# Computational notebook: a nanobody against an acyl carrier protein

The target is the acyl carrier protein of a candidate division NC10 bacterium, possibly one domain of a longer chain. Acyl carrier proteins are small, acidic helical proteins that carry growing acyl chains on a flexible arm attached to a conserved serine.

Target sequence: MQAMKEQYSPMADGGTSYETILKDIFARLEPHAKSGRELSESTDLNRDLNLDSLAVMELMFELEDRFNISVPMNLLPEVSTIGDLAKLVQRIEARRR

The binder is a nanobody of 118 residues.

Starting design: QVQLQESGGGLVQPGGSLRLSCAASGSTLSNYFVGWYRQVPGKERELVATILTDGTTRFADSARGRFTISRGNAKNTVYLQMNNLKPEDTAVYYCWSLDSSIFKNQTWGQGTQVTVSS

Predicted structure:
Amino acid sequence: MQAMKEQYSPMADGGTSYETILKDIFARLEPHAKSGRELSESTDLNRDLNLDSLAVMELMFELEDRFNISVPMNLLPEVSTIGDLAKLVQRIEARRR
Amino acid sequence: QVQLQESGGGLVQPGGSLRLSCAASGSTLSNYFVGWYRQVPGKERELVATILTDGTTRFADSARGRFTISRGNAKNTVYLQMNNLKPEDTAVYYCWSLDSSIFKNQTWGQGTQVTVSS
């Protein structure tokens, strides 16, 4: 509730909030977190969690099923961090309408 | 760097079938995720089908049950079999690939026209 939370939070136009998507991703990635290290939106999927491309694709399929979306694979090079992934999922869900 | 060339497009009547081919050179496609996209003028490219390096496939709702995607590894080619074609399937179809080892190197083919008209 502090001023540092005044960054634009893209409230979807009737879709799922960035924070809700982010929390869902955190829950799915918790088993990959290193002991004593907390996941954040800046956590890198490959560098910090050691996910290879197949693991990232399986995560994408889980998110597609969870949020009832189809993610264009050509957008995946945009994704490096958990935050990048959450933004992509939110963007695609908003367009589905 | 892999290079992709599509073939197999053309004019077909509603209810007909076409098989698109995406032939690769410069690298072995078996190490790449491969997708077929289509584009109608004035709209964004739409993902139609995907095949991953482990053989997993996924389809857009509009294609599910009518299209199949497969690899011909001996020919370094990925195929899109399109059955029961409809006028709504009319588009330019593009092959797309992503290097599974790097996740950053993507390549597009130049596209092949599919026209479904009576």

Numbering is sequential along each chain as shown, not an antibody scheme. Structures and outcomes alike are computed, and only experiments could confirm them.

The chemical problem is a mixed surface. Target residues Leu54, Val56, Met57, Phe61, Met73 and Leu76 offer hydrophobic contact, while Glu58, Glu64 and Asp65 add negative charge beside them. Ser53 and Asn74 are polar, and Pro72 and Pro77 complete the site. A binder has to cover the greasy part, answer the charge and satisfy the polar groups at once. In the starting model, binder CDR1 and CDR2 lie over the hydrophobic and acidic helix, while CDR3 and part of the framework reach Ser53 and the stretch from Met73 to Pro77.

## 1. p.Ser100Ala with p.Phe103Leu

Two CDR3 mutations, p.Ser100Ala and p.Phe103Leu, go into the starting design together, and the variant scores above it. Residue 100 hydrogen-bonds to target Ser53 through its own backbone, and Ala100 keeps that bond. Phe103 packs against Ser53, Val56, Met57 and Leu76; the smaller Leu103 keeps only Ser53 and Val56. Fewer contacts do not explain a gain, and the pair cannot be separated here. Both mutations carry forward.

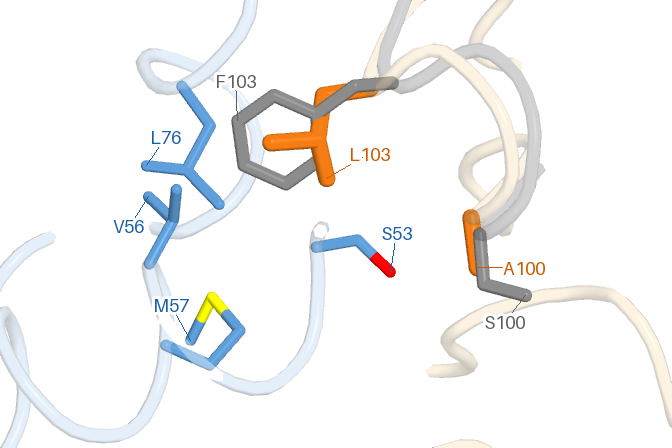
Close-up of p.Phe103Leu and p.Ser100Ala, with the old side chains in gray, the new ones in orange and target residues Ser53, Val56, Met57 and Leu76 in blue. These views use one predicted model apiece and draw its polar contacts as dashes; the discussion ignores those that don't recur across predictions.

## 2. p.Trp96Tyr

The next variant carries one CDR3 mutation, p.Trp96Tyr. It scores above the best design so far and replaces it. Trp96 packs on target Met73 and Asn74, and Tyr96 does the same with a smaller aromatic ring. Nearby, binder Gln106 loses its hydrogen bond to the backbone of Asn74 and its packing there. A plausible reading is that an aromatic side chain suits this spot without needing tryptophan's full size, though the contacts alone do not account for the improvement.

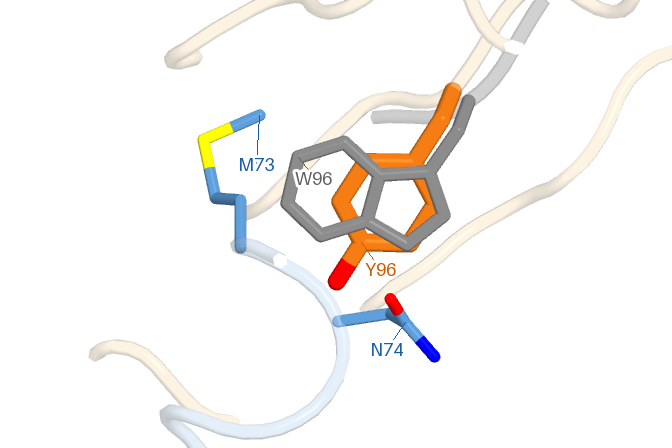
Close-up of p.Trp96Tyr, with target residues Met73 and Asn74.

## 3. p.Phe33Met

In CDR1, p.Phe33Met is tested alone, and the variant scores far below the best design so far, which stays unchanged. Phe33 lies against target Ser53, Leu54, Met57 and Met73. Met33 is also hydrophobic but holds only the two methionines, losing Ser53 and Leu54. The drop probably reflects the loss of a broad aromatic face that a flexible, linear side chain does not replace.

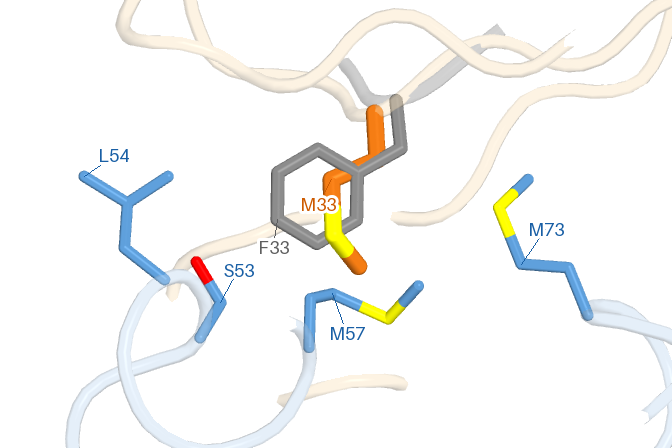
Close-up of p.Phe33Met, with target residues Ser53, Leu54, Met57 and Met73.

## 4. p.Arg58Val with p.Leu103Ser

This variant joins p.Arg58Val in CDR2 to p.Leu103Ser in CDR3. It falls far below the best design so far, and neither mutation is kept. Before the change, Arg58 packs on target Phe61 and forms salt bridges with Glu64 and Asp65, while Leu103 covers Ser53 and Val56. The model does not place the variant reliably on the target, so its new contacts cannot be read. Valine has no charge to offer the two acids and serine is small and polar, so either mutation might contribute.

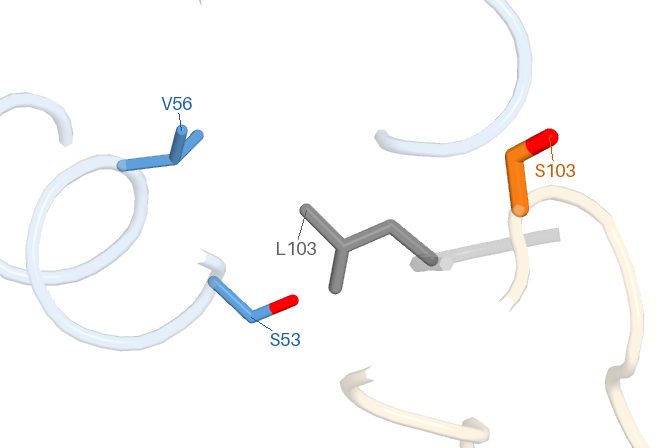
Close-up of p.Leu103Ser, the variant laid onto the earlier design's pose, with target residues Ser53 and Val56.

## 5. p.Arg58Ile with p.Ala100Gln

Position 58 changes again, now as p.Arg58Ile alongside p.Ala100Gln in CDR3. The score is once more far below, so the best design so far stands. Arg58 starts with its packing on target Phe61 and its salt bridges to Glu64 and Asp65; Ala100 starts with its backbone hydrogen bond to Ser53. Here too the predicted placement is too uncertain to show what replaces them. Isoleucine could be greasy enough for Phe61, but it cannot pair with the acids, which may be part of the problem.

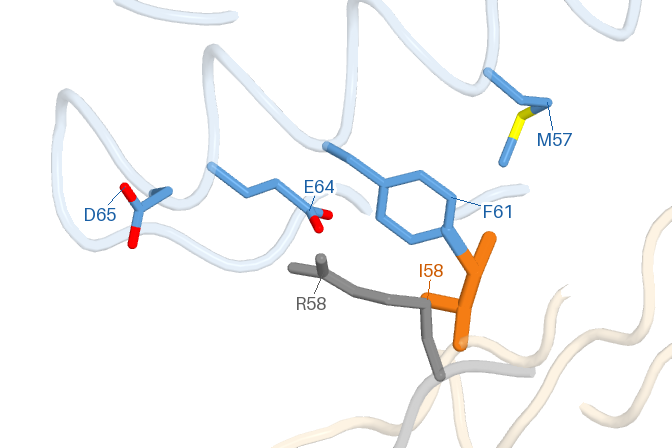
Close-up of p.Arg58Ile, with target residues Met57, Phe61, Glu64 and Asp65.

## 6. p.Gly55Asp with p.Ser101Ala and p.Ile102Thr

Three mutations enter together: p.Gly55Asp in CDR2, and p.Ser101Ala and p.Ile102Thr in CDR3. The variant scores above the best design so far and takes its place. None of the three new side chains has a lasting contact with the target. Gly55 had none to begin with, and Ser101 and Ile102 only grazed target Ser53. The one recorded gain is indirect: binder Leu98 now packs on target Leu76. That added hydrophobic contact may help, but the contacts do not show which mutation deserves credit.

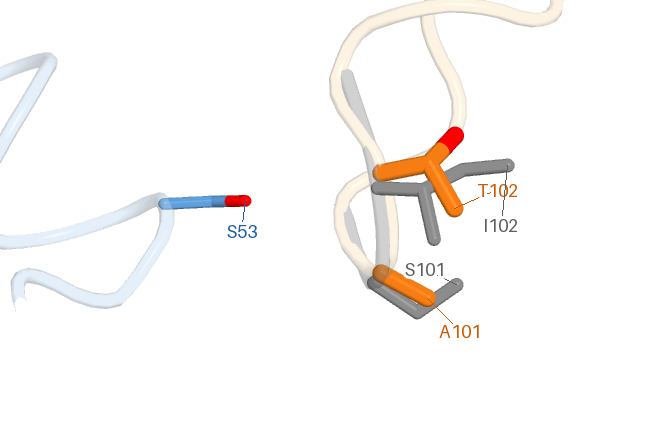
Close-up of p.Ser101Ala and p.Ile102Thr, with target residue Ser53.

## 7. p.Gly35Pro

A single CDR1 mutation, p.Gly35Pro, puts the variant far below the best design so far, so Gly35 remains. Glycine here makes only glancing contact with target Met73, whereas Pro35 packs on it properly. The extra contact clearly does not translate into a better prediction. Perhaps the bulkier, more rigid residue does not fit the loop, a cost that a contact list would not reveal.

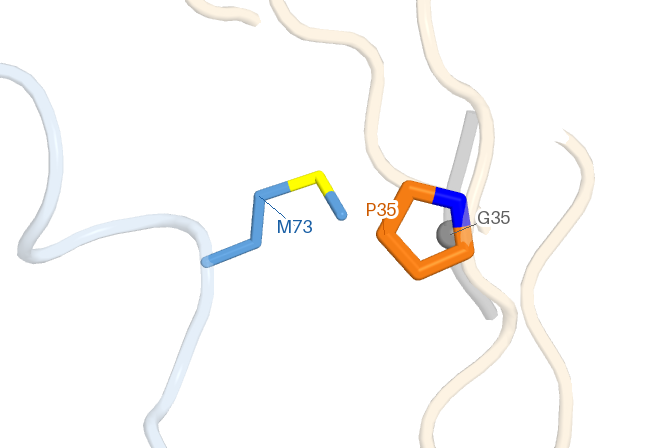
Close-up of p.Gly35Pro, with target residue Met73.

## 8. p.Arg58Asn with p.Leu103Asn

Asparagine is placed at two positions, p.Arg58Asn in CDR2 and p.Leu103Asn in CDR3. This variant also lands far below, and the best design so far is retained. Asn58 still packs on target Phe61, but both salt bridges, to Glu64 and Asp65, are gone. Asn103 gives up Val56 while gaining hydrogen bonds to Ser53 from its backbone and its side chain. The new polar contacts apparently do not make up for the lost charge pairing and hydrophobic cover, although the two losses cannot be weighed separately.

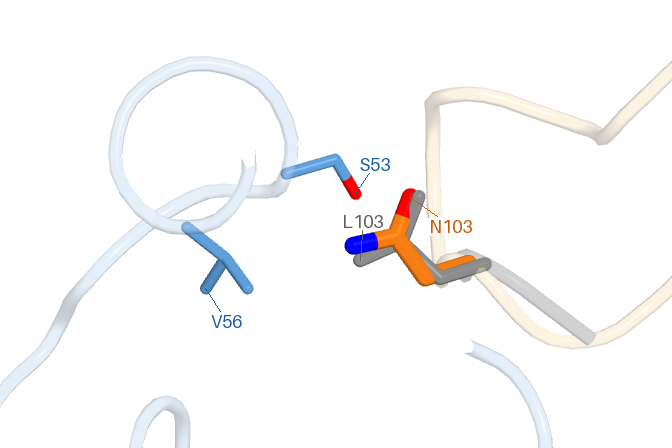
Close-up of p.Leu103Asn, with target residues Ser53 and Val56.

## 9. p.Ala101Ser with p.Leu103Phe

Two earlier CDR3 changes are reversed, as p.Ala101Ser and p.Leu103Phe. The variant scores level with the best design so far, which is left in place. Phe103 recovers target Met57 and Leu76 while keeping Ser53 and Val56. Ser101, like Ala101, makes no steady contact. Meanwhile binder Leu98 loses its packing on Leu76. One hydrophobic contact may simply be traded for another, which would fit the even result.

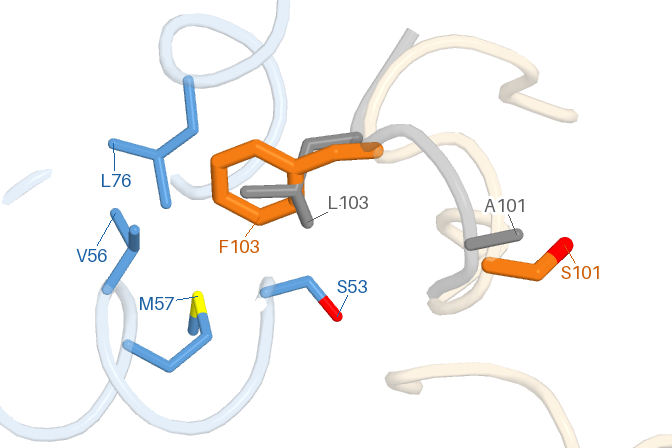
Close-up of p.Leu103Phe and p.Ala101Ser, with target residues Ser53, Val56, Met57 and Leu76.

## 10. p.Thr102Asn with p.Gln106Val

CDR3 next takes p.Thr102Asn and p.Gln106Val. The pair scores far below the best design so far and is dropped. Asn102 brushes target Ser53, where Thr102 had no steady contact. Gln106 lightly touched Asn74 and Pro77; Val106 packs on Pro77 alone. The larger shift is at binder Tyr37, which loses its packing and hydrogen bonds at Asn74 and packs on Met73 instead. Losing those polar contacts is a likely part of the fall, but the mutation responsible is not isolated.

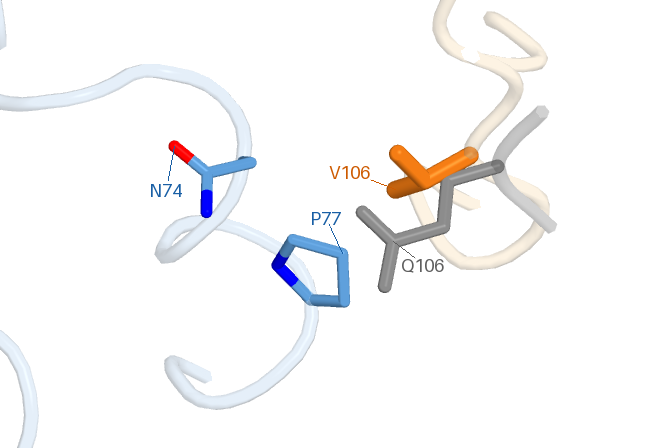
Close-up of p.Gln106Val, with target residues Asn74 and Pro77.

## 11. p.Tyr96Gln with p.Leu103Ile

With p.Tyr96Gln and p.Leu103Ile, both in CDR3, the variant scores below the best design so far, though not drastically. The mutations are not kept. Gln96 stays on target Asn74 but loses Met73, and Ile103 stays on Ser53 but loses Val56. Binder Gln106 regains packing on Asn74 and a hydrogen bond to its backbone. Less hydrophobic cover probably outweighs that polar gain.

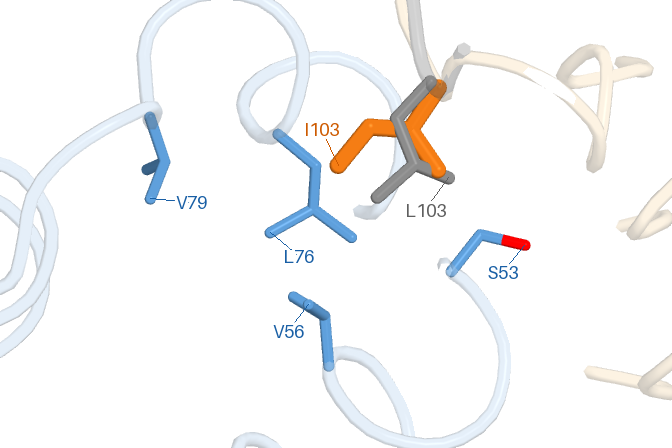
Close-up of p.Leu103Ile, with target residues Ser53, Val56, Leu76 and Val79.

## 12. p.Gly35Pro with p.Leu103Tyr

Here p.Gly35Pro returns in CDR1, joined by p.Leu103Tyr in CDR3. The result sits far below the best design so far, which does not change. Pro35 again packs on target Met73. Tyr103 hydrogen-bonds to the backbone of Ser53 and packs there, but no longer reaches Val56. Binder Tyr37 loses its packing on Asn74, and Lys104 loses its packing on Pro77. Since p.Gly35Pro alone scores just as poorly in kind, the proline could account for much of this; the effect of Tyr103 stays unclear.

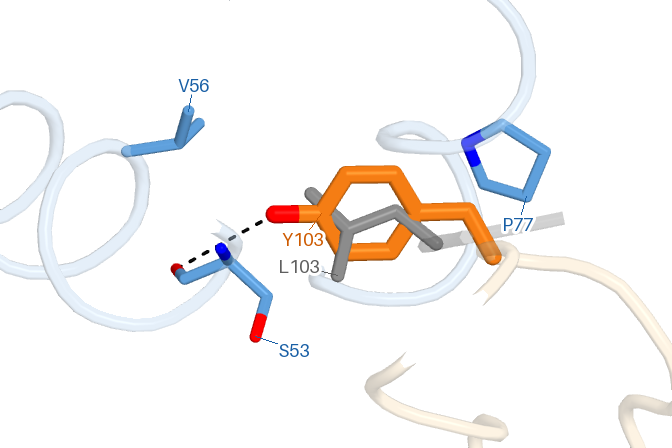
Close-up of p.Leu103Tyr, with target residues Ser53, Val56 and Pro77.

## 13. p.Leu52Met with p.Thr56Ile

Two CDR2 mutations, p.Leu52Met and p.Thr56Ile, give a variant that scores far below the best design so far, so Leu52 and Thr56 stay. Met52 keeps every contact of Leu52, packing on target Leu54, Met57 and Phe61. Ile56 merely loses a faint touch on Phe61. Nothing in these contacts explains so large a drop.

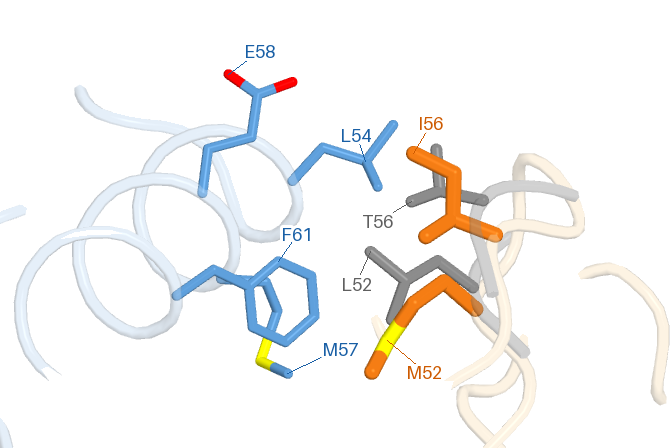
Close-up of p.Leu52Met and p.Thr56Ile, with target residues Leu54, Met57, Glu58 and Phe61.

## 14. p.Leu52Ser

Position 52 is now changed by itself, as p.Leu52Ser. The variant scores far below, and the best design so far keeps its leucine. Ser52 has only a faint contact with target Leu54 and none with Met57 or Phe61. Binder Arg58 also loses its salt bridge to Asp65, while Tyr96 gains a hydrogen bond to the backbone of Met73. A small polar side chain most likely leaves this hydrophobic patch uncovered.

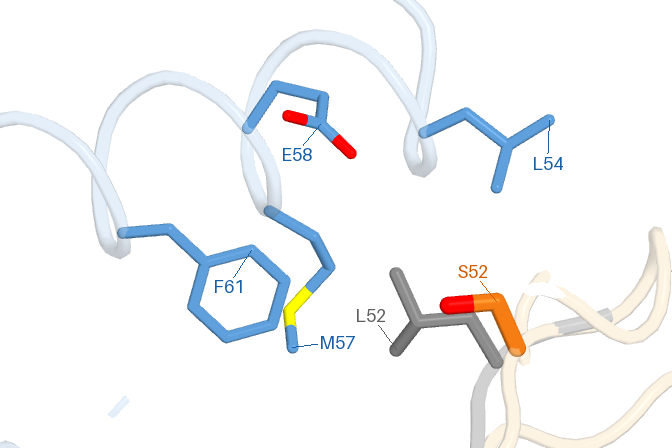
Close-up of p.Leu52Ser, with target residues Leu54, Met57, Glu58 and Phe61.

## 15. p.Leu52Gln with p.Gln106Glu

The longer polar side chain of p.Leu52Gln comes with p.Gln106Glu in CDR3. Again the score is far below the best design so far, and both mutations are discarded. Gln52 holds target Met57 but loses Leu54 and Phe61. Glu106 keeps the same light touches on Asn74 and Pro77 as Gln106. Binder Arg58 loses its salt bridge to Asp65, while Lys104 gains a hydrogen bond to the backbone of Val79. The lost hydrophobic cover at position 52 is a reasonable suspect, though Glu106 is not excluded.

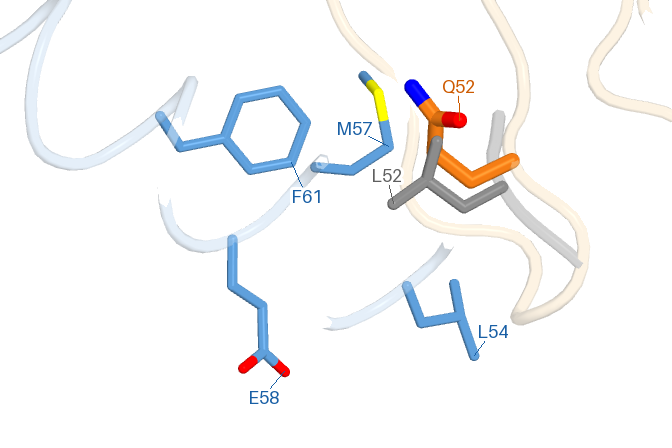
Close-up of p.Leu52Gln, with target residues Leu54, Met57, Glu58 and Phe61.

## 16. p.Thr56Arg with p.Thr102Asn and p.Gln106His

This variant combines p.Thr56Arg in CDR2 with p.Thr102Asn and p.Gln106His in CDR3. It scores far below the best design so far, and none of the three is adopted. Arg56 does find a partner, packing on target Glu58 and forming a salt bridge with it. Asn102 makes no steady contact, and His106 keeps only a light touch on Pro77. Elsewhere, binder Leu103 loses Val56 and Lys104 loses its packing on Pro77. The new charge pair evidently does not rescue the prediction, and those CDR3 losses may contribute.

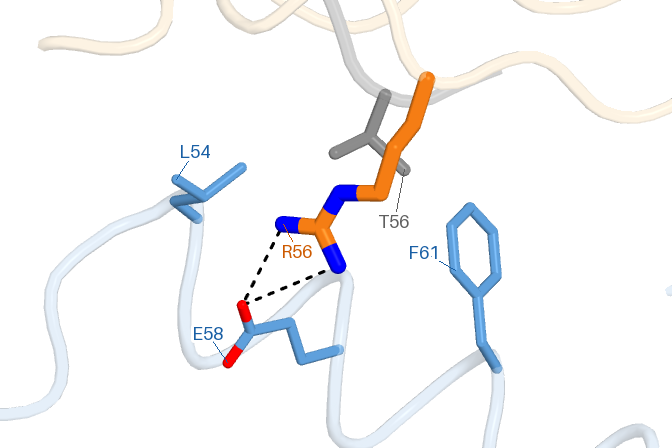
Close-up of p.Thr56Arg, with target residues Leu54, Glu58 and Phe61.

## 17. p.Val34Asn with p.Leu98Tyr

The mutations p.Val34Asn in CDR1 and p.Leu98Tyr in CDR3 are made together. Their variant is far below the best design so far, so Val34 and Leu98 remain. Asn34 loses Val34's marginal contact with target Met73. Tyr98 stays on Leu76 but gives up Pro77. Binder Tyr37 also loses its packing and hydrogen bonds at Asn74. The weakened polar anchoring there may matter, but neither mutation can be singled out.

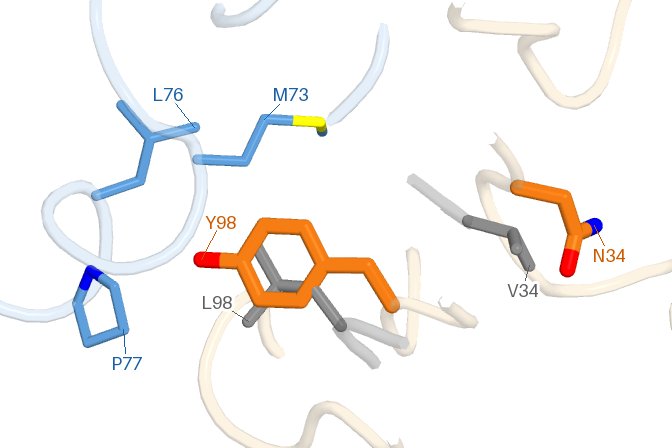
Close-up of p.Leu98Tyr and p.Val34Asn, with target residues Met73, Leu76 and Pro77.

## 18. p.Phe33Tyr with p.Arg58Met and p.Tyr96Thr

Three contact positions change at once: p.Phe33Tyr in CDR1, p.Arg58Met in CDR2 and p.Tyr96Thr in CDR3. The variant scores far below the best design so far and is set aside. Phe33 had packed on target Ser53, Leu54 and Met57, Arg58 had paired with Glu64 and Asp65 and covered Phe61, and Tyr96 had rested on Met73 and Asn74. The modelled placement is not dependable enough to show what remains. Losing the arginine's charge and an aromatic ring at position 96 could both hurt, but their shares are unknown.

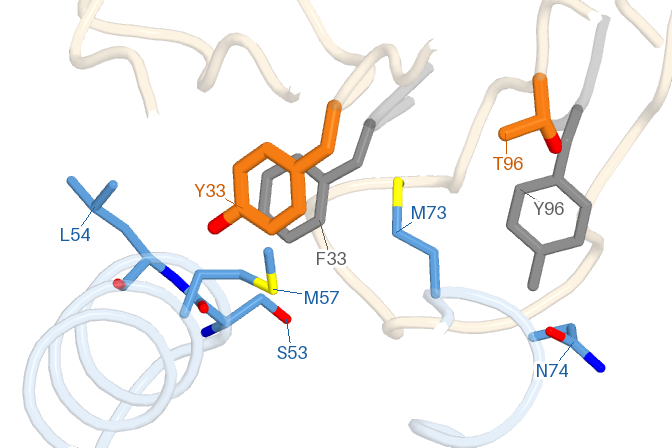
Close-up of p.Phe33Tyr and p.Tyr96Thr, with target residues Ser53, Leu54, Met57, Met73 and Asn74.

## The overall best design

The overall best is the variant from entry 6. It differs from the start by p.Gly55Asp, p.Trp96Tyr, p.Ser100Ala, p.Ser101Ala, p.Ile102Thr and p.Phe103Leu, and it scores far above the starting design, with a confidently predicted interface.

Final design: QVQLQESGGGLVQPGGSLRLSCAASGSTLSNYFVGWYRQVPGKERELVATILTDDTTRFADSARGRFTISRGNAKNTVYLQMNNLKPEDTAVYYCYSLDAATLKNQTWGQGTQVTVSS

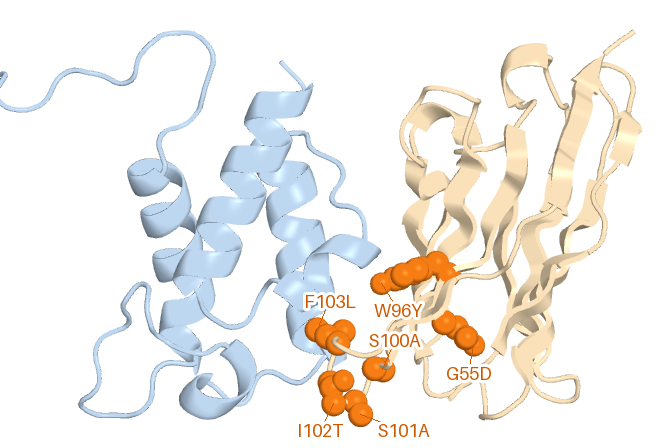
The whole final complex, with the target in pale blue, the binder in pale orange and the side chains that differ from the start as orange spheres.

## What this target wants from a binder

The predictions favor a hydrophobic center. Binder Phe33 and Leu52 cover target Leu54 and Met57, with Leu52 also reaching Phe61. Phe33 should stay aromatic, since methionine alone scores far below; tyrosine is tested only in company. Leu52 looks just as demanding: serine fails alone, and methionine and glutamine fail in combinations.

Beside that center, the predictions favor a positive charge. Arg58 packs on Phe61 and pairs with Glu64 and Asp65. Valine, isoleucine, asparagine and methionine all accompany large drops, always with other mutations, so the case for arginine is consistent but not isolated.

Around Met73 and Asn74, a medium-sized aromatic residue works well at position 96, where tyrosine scores above tryptophan. Tyr37 adds hydrogen bonds and packing at Asn74, and is best left undisturbed. At position 103, leucine and phenylalanine appear interchangeable, while serine, asparagine, isoleucine and tyrosine appear only in weaker combinations. Leu98 adds cover on Leu76 and Pro77, Lys104 hydrogen-bonds to the Pro77 backbone and to Ser80, and Ala100 serves Ser53 through its backbone.

The clearest thing to avoid is proline at position 35, which fails alone despite gaining contact. Small or polar replacements in the hydrophobic center are also poor bets, as is assuming that one new hydrogen bond or salt bridge will repay lost cover. Changes at position 106 accompany large drops, but never alone, so caution there is provisional. The gain from Asp55, Ala101 and Thr102 belongs to the group, and its cause remains open.